Antibody Fv variants against a Shewanella DUF2835 protein

On the DUF2835 domain-containing protein from Shewanella, the Fv covered a surface of helices, loops and short stretches of strand, where tyrosines and aliphatic side chains lay beside two arginines and a lysine. All structures and binding effects described here were computed, and none was measured.

Target: MEFYFSLRVSYDDFLPYYQGTVSKVLVKDAQGRELLINGRYFRPFVNSLGVNGNFKLSLDGQGNFVLLELV

Starting Fv: VH: EVQLVQSGAEVKKPGASVKVSCKASGYSITRGLSHWVRQAPGQGLEWIGGIMVGIGKSFYRRKFQGRVTMTADTSTSTVYMELSSLRSEDTAVYYCARISGAVHSMIYWGQGTLVTVSS VL: DVQVTQSPSSLSASVGDRVTITCRSSESSDIDDDDDFLSWYLHKPGKAPQLLIYEASKRASGVPDRFSGSGSGTDFTLTISSLQPEDFATYYCQQDNGNTFTFGQGTKVEIK

Computed backbone of the complex, before any changes:
Amino acid sequence: MEFYFSLRVSYDDFLPYYQGTVSKVLVKDAQGRELLINGRYFRPFVNSLGVNGNFKLSLDGQGNFVLLELV
Amino acid sequence: EVQLVQSGAEVKKPGASVKVSCKASGYSITRGLSHWVRQAPGQGLEWIGGIMVGIGKSFYRRKFQGRVTMTADTSTSTVYMELSSLRSEDTAVYYCARISGAVHSMIYWGQGTLVTVSS
Amino acid sequence: DVQVTQSPSSLSASVGDRVTITCRSSESSDIDDDDDFLSWYLHKPGKAPQLLIYEASKRASGVPDRFSGSGSGTDFTLTISSLQPEDFATYYCQQDNGNTFTFGQGTKVEIK
Repeated sequence: MEFYFSLRVSYDDFLPYYQGTVSKVLVKDAQGRELLINGRYFRPFVNSLGVNGNFKLSLDGQGNFVLLELV
Repeated sequence: EVQLVQSGAEVKKPGASVKVSCKASGYSITRGLSHWVRQAPGQGLEWIGGIMVGIGKSFYRRKFQGRVTMTADTSTSTVYMELSSLRSEDTAVYYCARISGAVHSMIYWGQGTLVTVSS
Repeated sequence: DVQVTQSPSSLSASVGDRVTITCRSSESSDIDDDDDFLSWYLHKPGKAPQLLIYEASKRASGVPDRFSGSGSGTDFTLTISSLQPEDFATYYCQQDNGNTFTFGQGTKVEIK
């Protein structure tokens, strides 16, 4: 199951998610579907501007995290 | 494709410092988190700390706070760990390690660098 | 600091045996307890550690299916369903709580 979304979060706004004090990032696709994703899955994509890009999220048949990619 | 190649073995005296390098290929060191882990003879694995090069932030295990510094040189794709005020118990194999986008655990490891601290 | 304790510290087993190793942490890796950032590594002398399991139960690429992980929260298990000669090694669990990455003390698996 694949979910496409854009995320634009500054470094300062993202830091609580990285540190685990706030666990979930709310993302919304073009169809208005919402999903809560553990913010620690975005760690590979963090830089001095924060987390910015278009993402593809892959979930398994049970809705568990499989892969997060920039697209 | 991803490779981490570490600097060679070092012999140091107590009170000195050592700086171990870890050169990366196949990925950008400005993304994600690079780790340092050591194993002293007869002991288990011990996490020392990590660096997020892209934001210039380092995280150190408390017992190393004040003795360890992690830096990077993006022009050479190299991460460094410097440990100061060396003691004999710092004798260990030091590893750099790194996560990937699909795997949020230390999947890529350097070959290890033996640091021997002897009087 | 997070404390991570493995059990047993060592064990002896024969080829073909089922082996279980447990890992207990002093706190959960995730404040909502929805995700488990716990990994298992295999380590042999003279070699770099090898990731076996990440996120409690996900097998890393190339890891044989005889290795499985289970558990949640603060209690986790690594199972080797049928021990092979190449599986004698020291096994470590490792917790990621966001800021701190803590290894267990290790479990040495010896072949009888």

Numbering is sequential along each chain. Binder residues are marked VH or VL, and unmarked residues belong to the target. Each variant was made from the best design so far and ranked against it.

Round 1 changed VL isoleucine 31 to aspartate and VL aspartate 35 to phenylalanine. The isoleucine had lain along the loop from Gly20 to Ser23, while the aspartate had paired with Lys24 and hydrogen-bonded to Asn38 and Tyr41. The modelled interface deteriorated. Neither new residue could be placed reliably, but charge at a packing site and an aromatic ring at a polar site were both plausible causes.

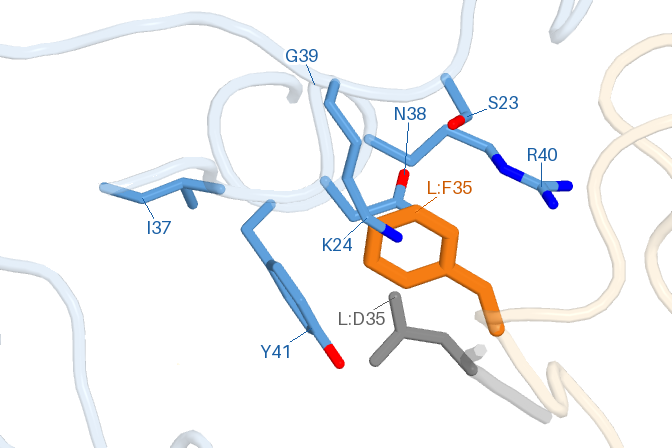
VL aspartate 35 (gray) to phenylalanine (orange), overlaid on the earlier pose, with target residues including Lys24, Asn38 and Tyr41 in blue. These views use one predicted model apiece and draw its polar contacts as dashes; the text follows the consensus of the predictions, so the two can differ.

Round 2 combined VH glycine 101 to tryptophan with VL aspartate 30 to glutamine. The glycine had grazed Pro44 and Leu68, and the aspartate had formed a hydrogen bond with Asn38 and a salt bridge with Arg40. By the model, this variant was less likely to bind. Its geometry was uncertain, leaving either the added bulk or the lost charge as a possible explanation.

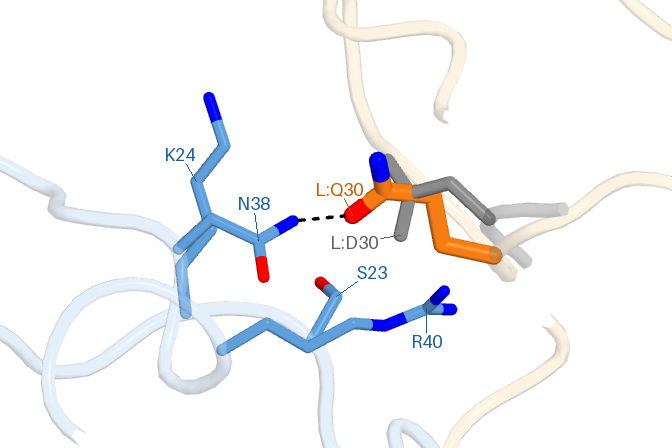
VL aspartate 30 to glutamine, with Ser23, Lys24, Asn38 and Arg40.

Round 3 mutated VH serine 100 to methionine in CDR-H3, where the serine had only brushed Pro44. Predicted binding stayed about the same, and serine was retained. Methionine found no lasting partner, and VL Glu55 lost its hydrogen bond to Tyr41.

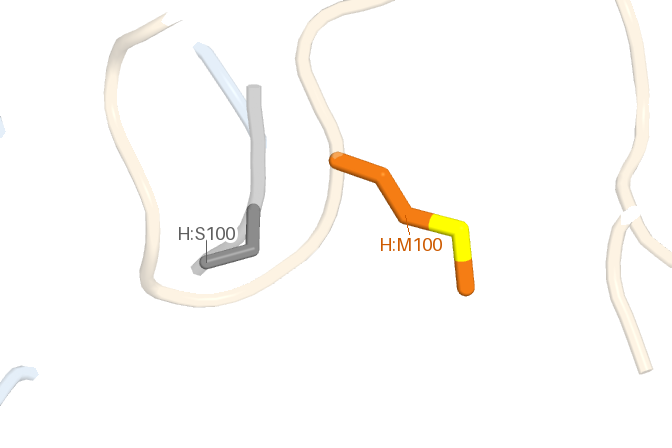
VH serine 100 to methionine, with no target residue close enough to show.

Round 4 took VH glycine 32 to arginine, at a CDR-H1 site in faint contact with Arg43, Pro44 and Val46. Expected affinity hardly changed, so glycine stayed. The arginine's placement was too doubtful to interpret.

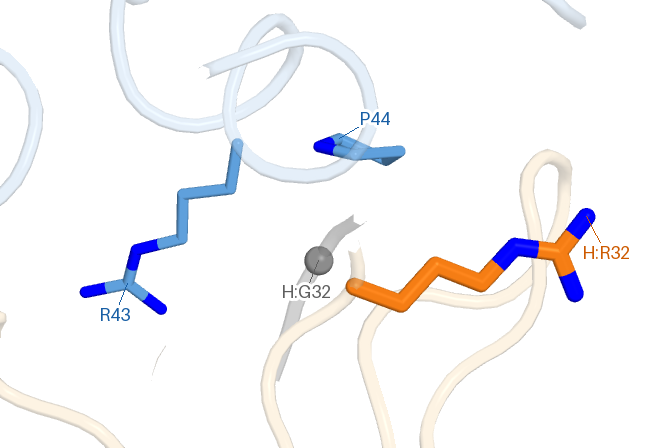
VH glycine 32 to arginine, with Arg43 and Pro44.

Round 5 paired VH methionine 52 to phenylalanine with VH glycine 101 to isoleucine. The methionine, in CDR-H2, had rested against Tyr18 and Val46, while the glycine had just reached Pro44 and Leu68. The modelled interface improved, and both mutations were carried forward. Phenylalanine lay against Tyr18 and Arg43, and isoleucine skimmed Pro44, Phe45, Leu67 and Leu68. Among other shifts, VH Gly32 gained a backbone hydrogen bond with Arg43, while VL Asp35 lost its bond to Tyr41. An aromatic ring may suit the flat tyrosine and arginine side chains, though the gain could not be assigned to either mutation from this round.

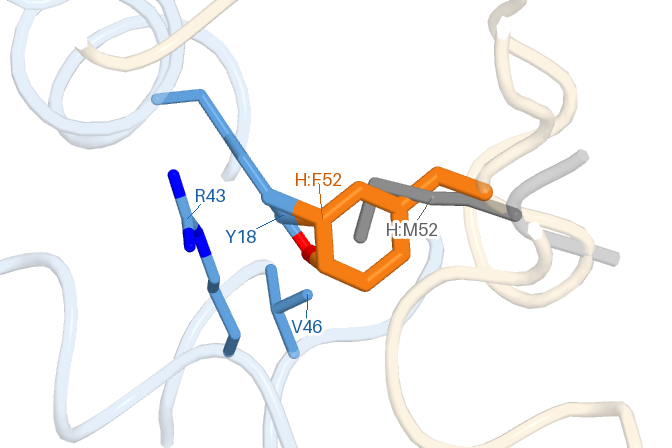
VH methionine 52 to phenylalanine, with Tyr18, Arg43 and Val46.

Round 6 changed VH phenylalanine 52 to leucine, replacing the ring beside Tyr18 and Arg43. This was expected to reduce affinity. Leucine met Val46 instead, and the backbone bond between VH Gly32 and Arg43 disappeared. The comparison suggested that the ring filled this site better than a smaller aliphatic group.

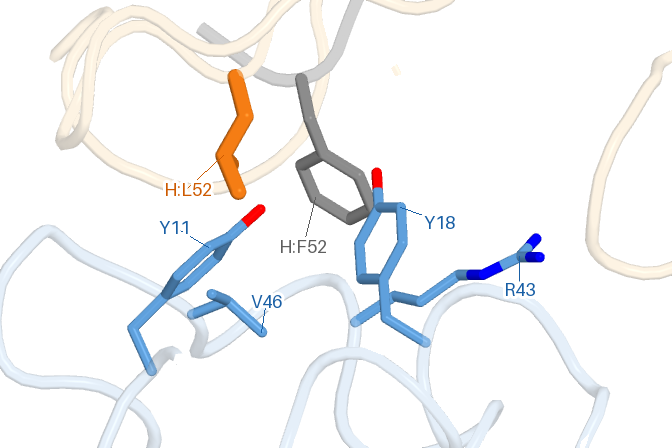
VH phenylalanine 52 to leucine, with Tyr11, Tyr18, Arg43 and Val46.

Round 7 mutated VH phenylalanine 59 to leucine, at another CDR-H2 position that leaned on Tyr18. The model made binding less likely. Leucine held no consistent contact, probably because it lacked the ring's reach and flat face.

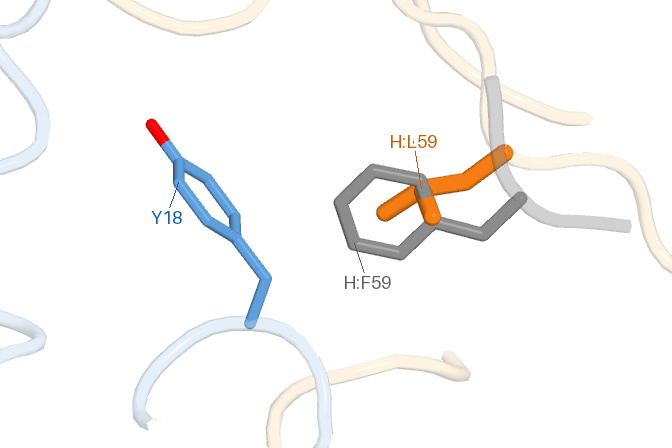
VH phenylalanine 59 to leucine, with Tyr18.

In round 8 the mutation was VL lysine 58 to tryptophan, in CDR-L2. The lysine had hydrogen-bonded to the backbone of Phe65. A deterioration of the modelled interface followed. Tryptophan settled against Asn64, which apparently did not make up for that bond or for contacts lost elsewhere with Arg43 and Gln19.

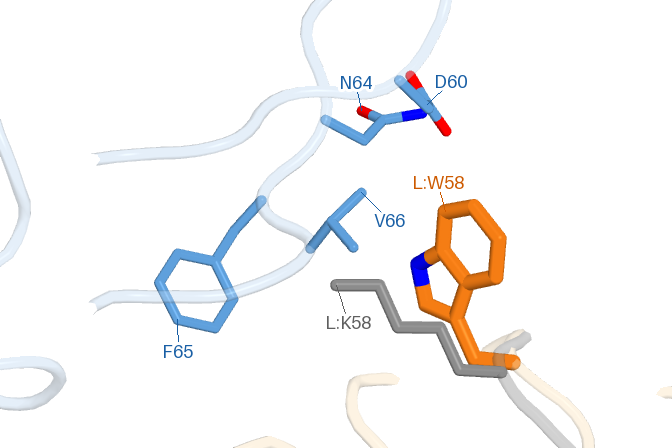
VL lysine 58 to tryptophan, with Asp60, Asn64, Phe65 and Val66.

Round 9 changed VH isoleucine 99 to glutamate in CDR-H3, where isoleucine had lightly touched Arg43 and Pro44. The variant was more likely to bind, by the model, and became the best design so far. Glutamate lay against Arg43 and formed a salt bridge with it. Pairing that charge seemingly outweighed the loss of backbone-mediated hydrogen bonds to Arg40 and Arg43.

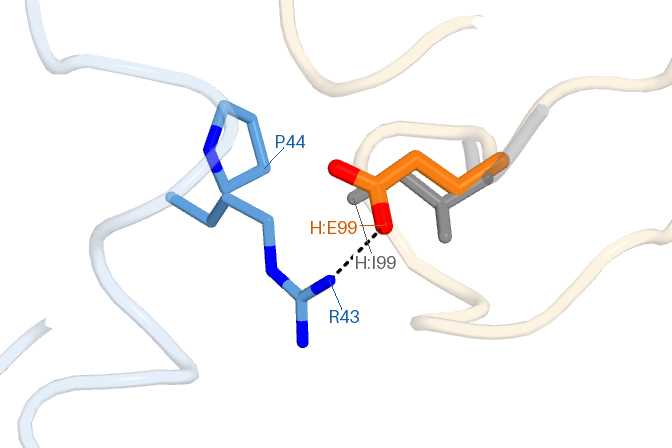
VH isoleucine 99 to glutamate, with Arg43 and Pro44.

Round 10 took VH arginine 31 to serine, at a CDR-H1 position on the fringe of Pro44. Predicted affinity was essentially unaltered, and arginine remained. Serine hydrogen-bonded to the Pro44 backbone, showing that an added bond need not bring a net gain.

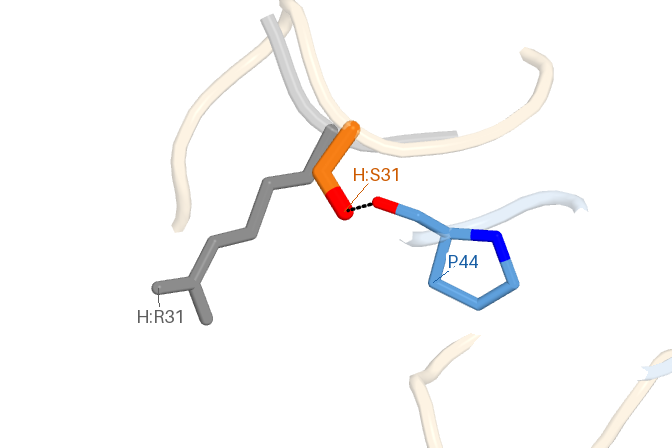
VH arginine 31 to serine, with Pro44.

Round 11 joined VH lysine 57 to tyrosine with VL phenylalanine 101 to aspartate. The lysine had rested on Tyr11, and the phenylalanine had grazed Arg43. Together they were expected to reduce affinity. Tyrosine made only glancing contact with Tyr11, Tyr18 and Gln19, and aspartate formed no stable pairing with Arg43. Either mutation could have been responsible.

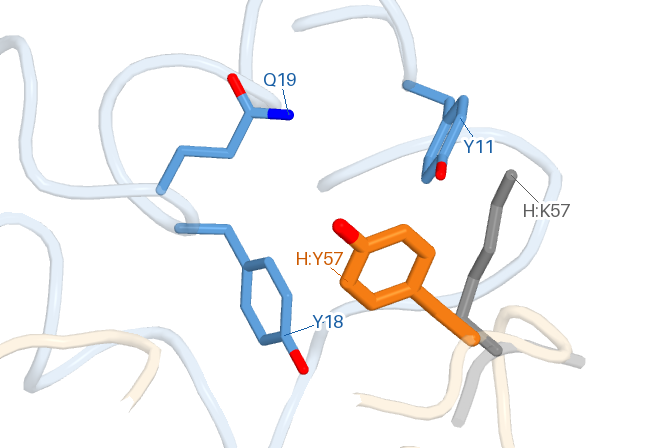
VH lysine 57 to tyrosine, with Tyr11, Tyr18 and Gln19.

Round 12 mutated VH glutamate 99 to tryptophan, at the position salt-bridged to Arg43. Binding became far less likely, by the model. Tryptophan had no dependable placement. Lost charge pairing probably mattered, and the large ring may also have crowded a site that had accommodated isoleucine.

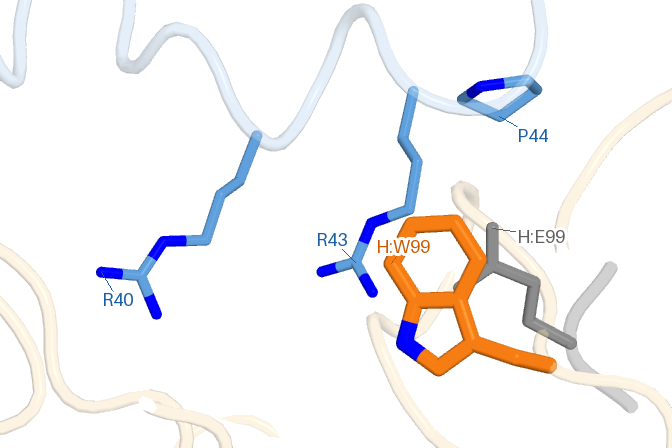
VH glutamate 99 to tryptophan, overlaid on the earlier pose, with Arg40, Arg43 and Pro44.

Round 13 changed VH glycine 32 to tyrosine, where the glycine now just brushed Arg43 and Pro44. The modelled interface deteriorated sharply. Tyrosine found no steady partner, VH Gly54 lost its backbone hydrogen bond with Ser48, and VH His104 came away from Pro44 and Phe65. Since arginine had been tolerated here in an earlier design, the rigid ring, rather than size alone, may have displaced neighbouring loops.

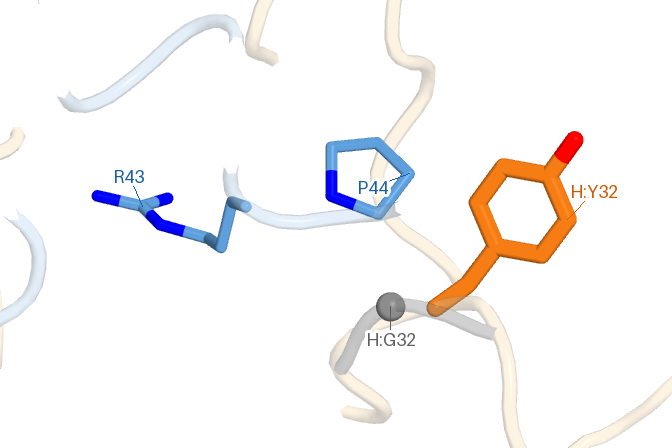
VH glycine 32 to tyrosine, with Arg43 and Pro44.

Round 14 took VH histidine 104 to leucine in CDR-H3. The histidine had sat against Tyr41, Pro44 and Phe65. The mutation was expected to enhance affinity and was kept. Leucine contacted Arg40, Tyr41 and Pro44, and VL Ile31 gained contact with Val22. A nonpolar side chain plausibly suited the two rings and the aliphatic stem of the arginine.

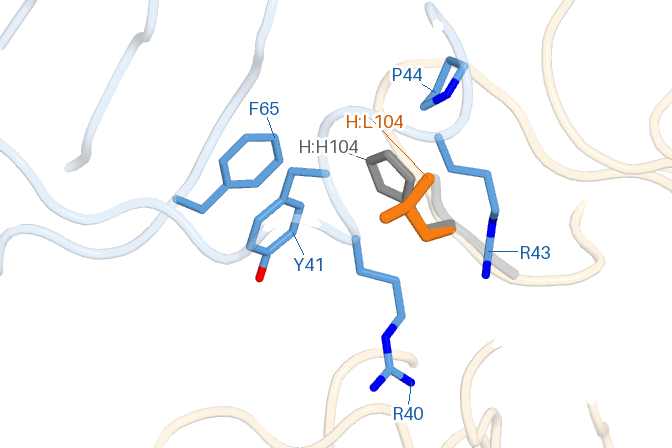
VH histidine 104 to leucine, with Arg40, Tyr41, Pro44 and Phe65.

Round 15 combined VH isoleucine 55 to leucine with VL phenylalanine 37 to asparagine. The isoleucine had contacted Tyr11, Tyr18, Val46 and Asn47, and the phenylalanine had covered Asn38, Arg40 and Tyr41. The pair was expected to reduce affinity greatly. Leucine kept the same partners, whereas asparagine retained only Arg40, and VL Ser29 and VL Ile31 lost contacts in the same loop. This pointed toward the missing ring, although neither mutation was tested alone.

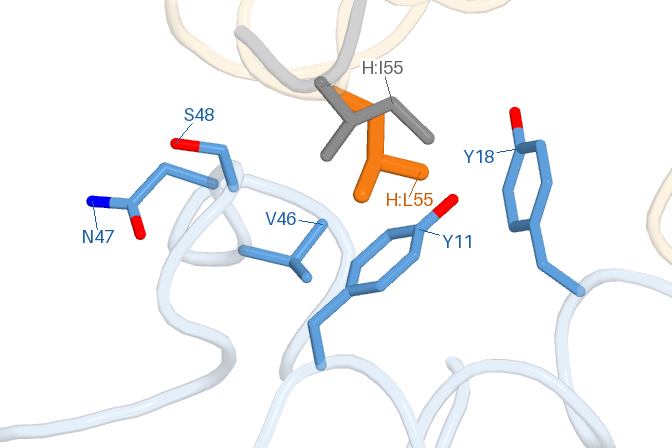
VH isoleucine 55 to leucine, with Tyr11, Tyr18, Val46 and Asn47.

The best design overall came from round 14. Its mutations were all in VH: methionine 52 to phenylalanine, isoleucine 99 to glutamate, glycine 101 to isoleucine and histidine 104 to leucine. By the model it was far more likely to bind than the start, with moderate confidence in the predicted interface.

Final Fv: VH: EVQLVQSGAEVKKPGASVKVSCKASGYSITRGLSHWVRQAPGQGLEWIGGIFVGIGKSFYRRKFQGRVTMTADTSTSTVYMELSSLRSEDTAVYYCARESIAVLSMIYWGQGTLVTVSS VL: DVQVTQSPSSLSASVGDRVTITCRSSESSDIDDDDDFLSWYLHKPGKAPQLLIYEASKRASGVPDRFSGSGSGTDFTLTISSLQPEDFATYYCQQDNGNTFTFGQGTKVEIK

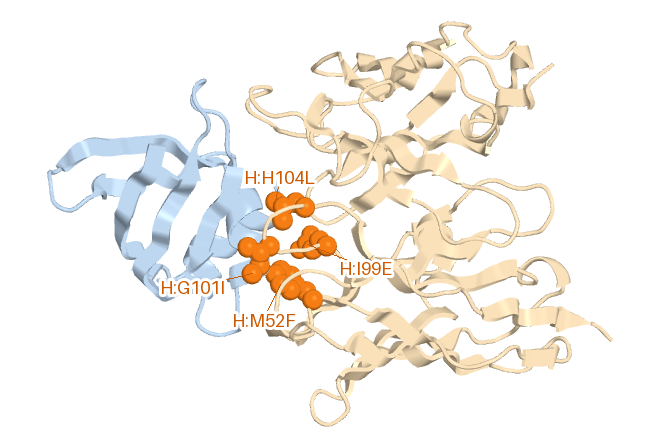
The final complex, with the target in pale blue, the binder in pale orange and the side chains that differ from the start as orange spheres.

The predictions favored a binder that met the target's basic residues with well-placed acids: VH Glu99 at Arg43, VL Asp96 at Arg40 and Arg43, and VL Asp32, VL Asp34 and VL Asp35 at Lys24. They preferred aromatic rings at VH 52 and VH 59, over the patch formed by Tyr18, Arg43 and Val46, along with leucine at VH 104 against Tyr41 and Pro44, and lysine at VL 58 for the Phe65 backbone. The best model also kept nonpolar packing from VH Ile55, VL Ile31 and VL Phe37, though these were varied only in paired mutations. The predictions argued against tyrosine at VH 32, tryptophan at VH 99 or VL 58, and leucine in place of either CDR-H2 phenylalanine.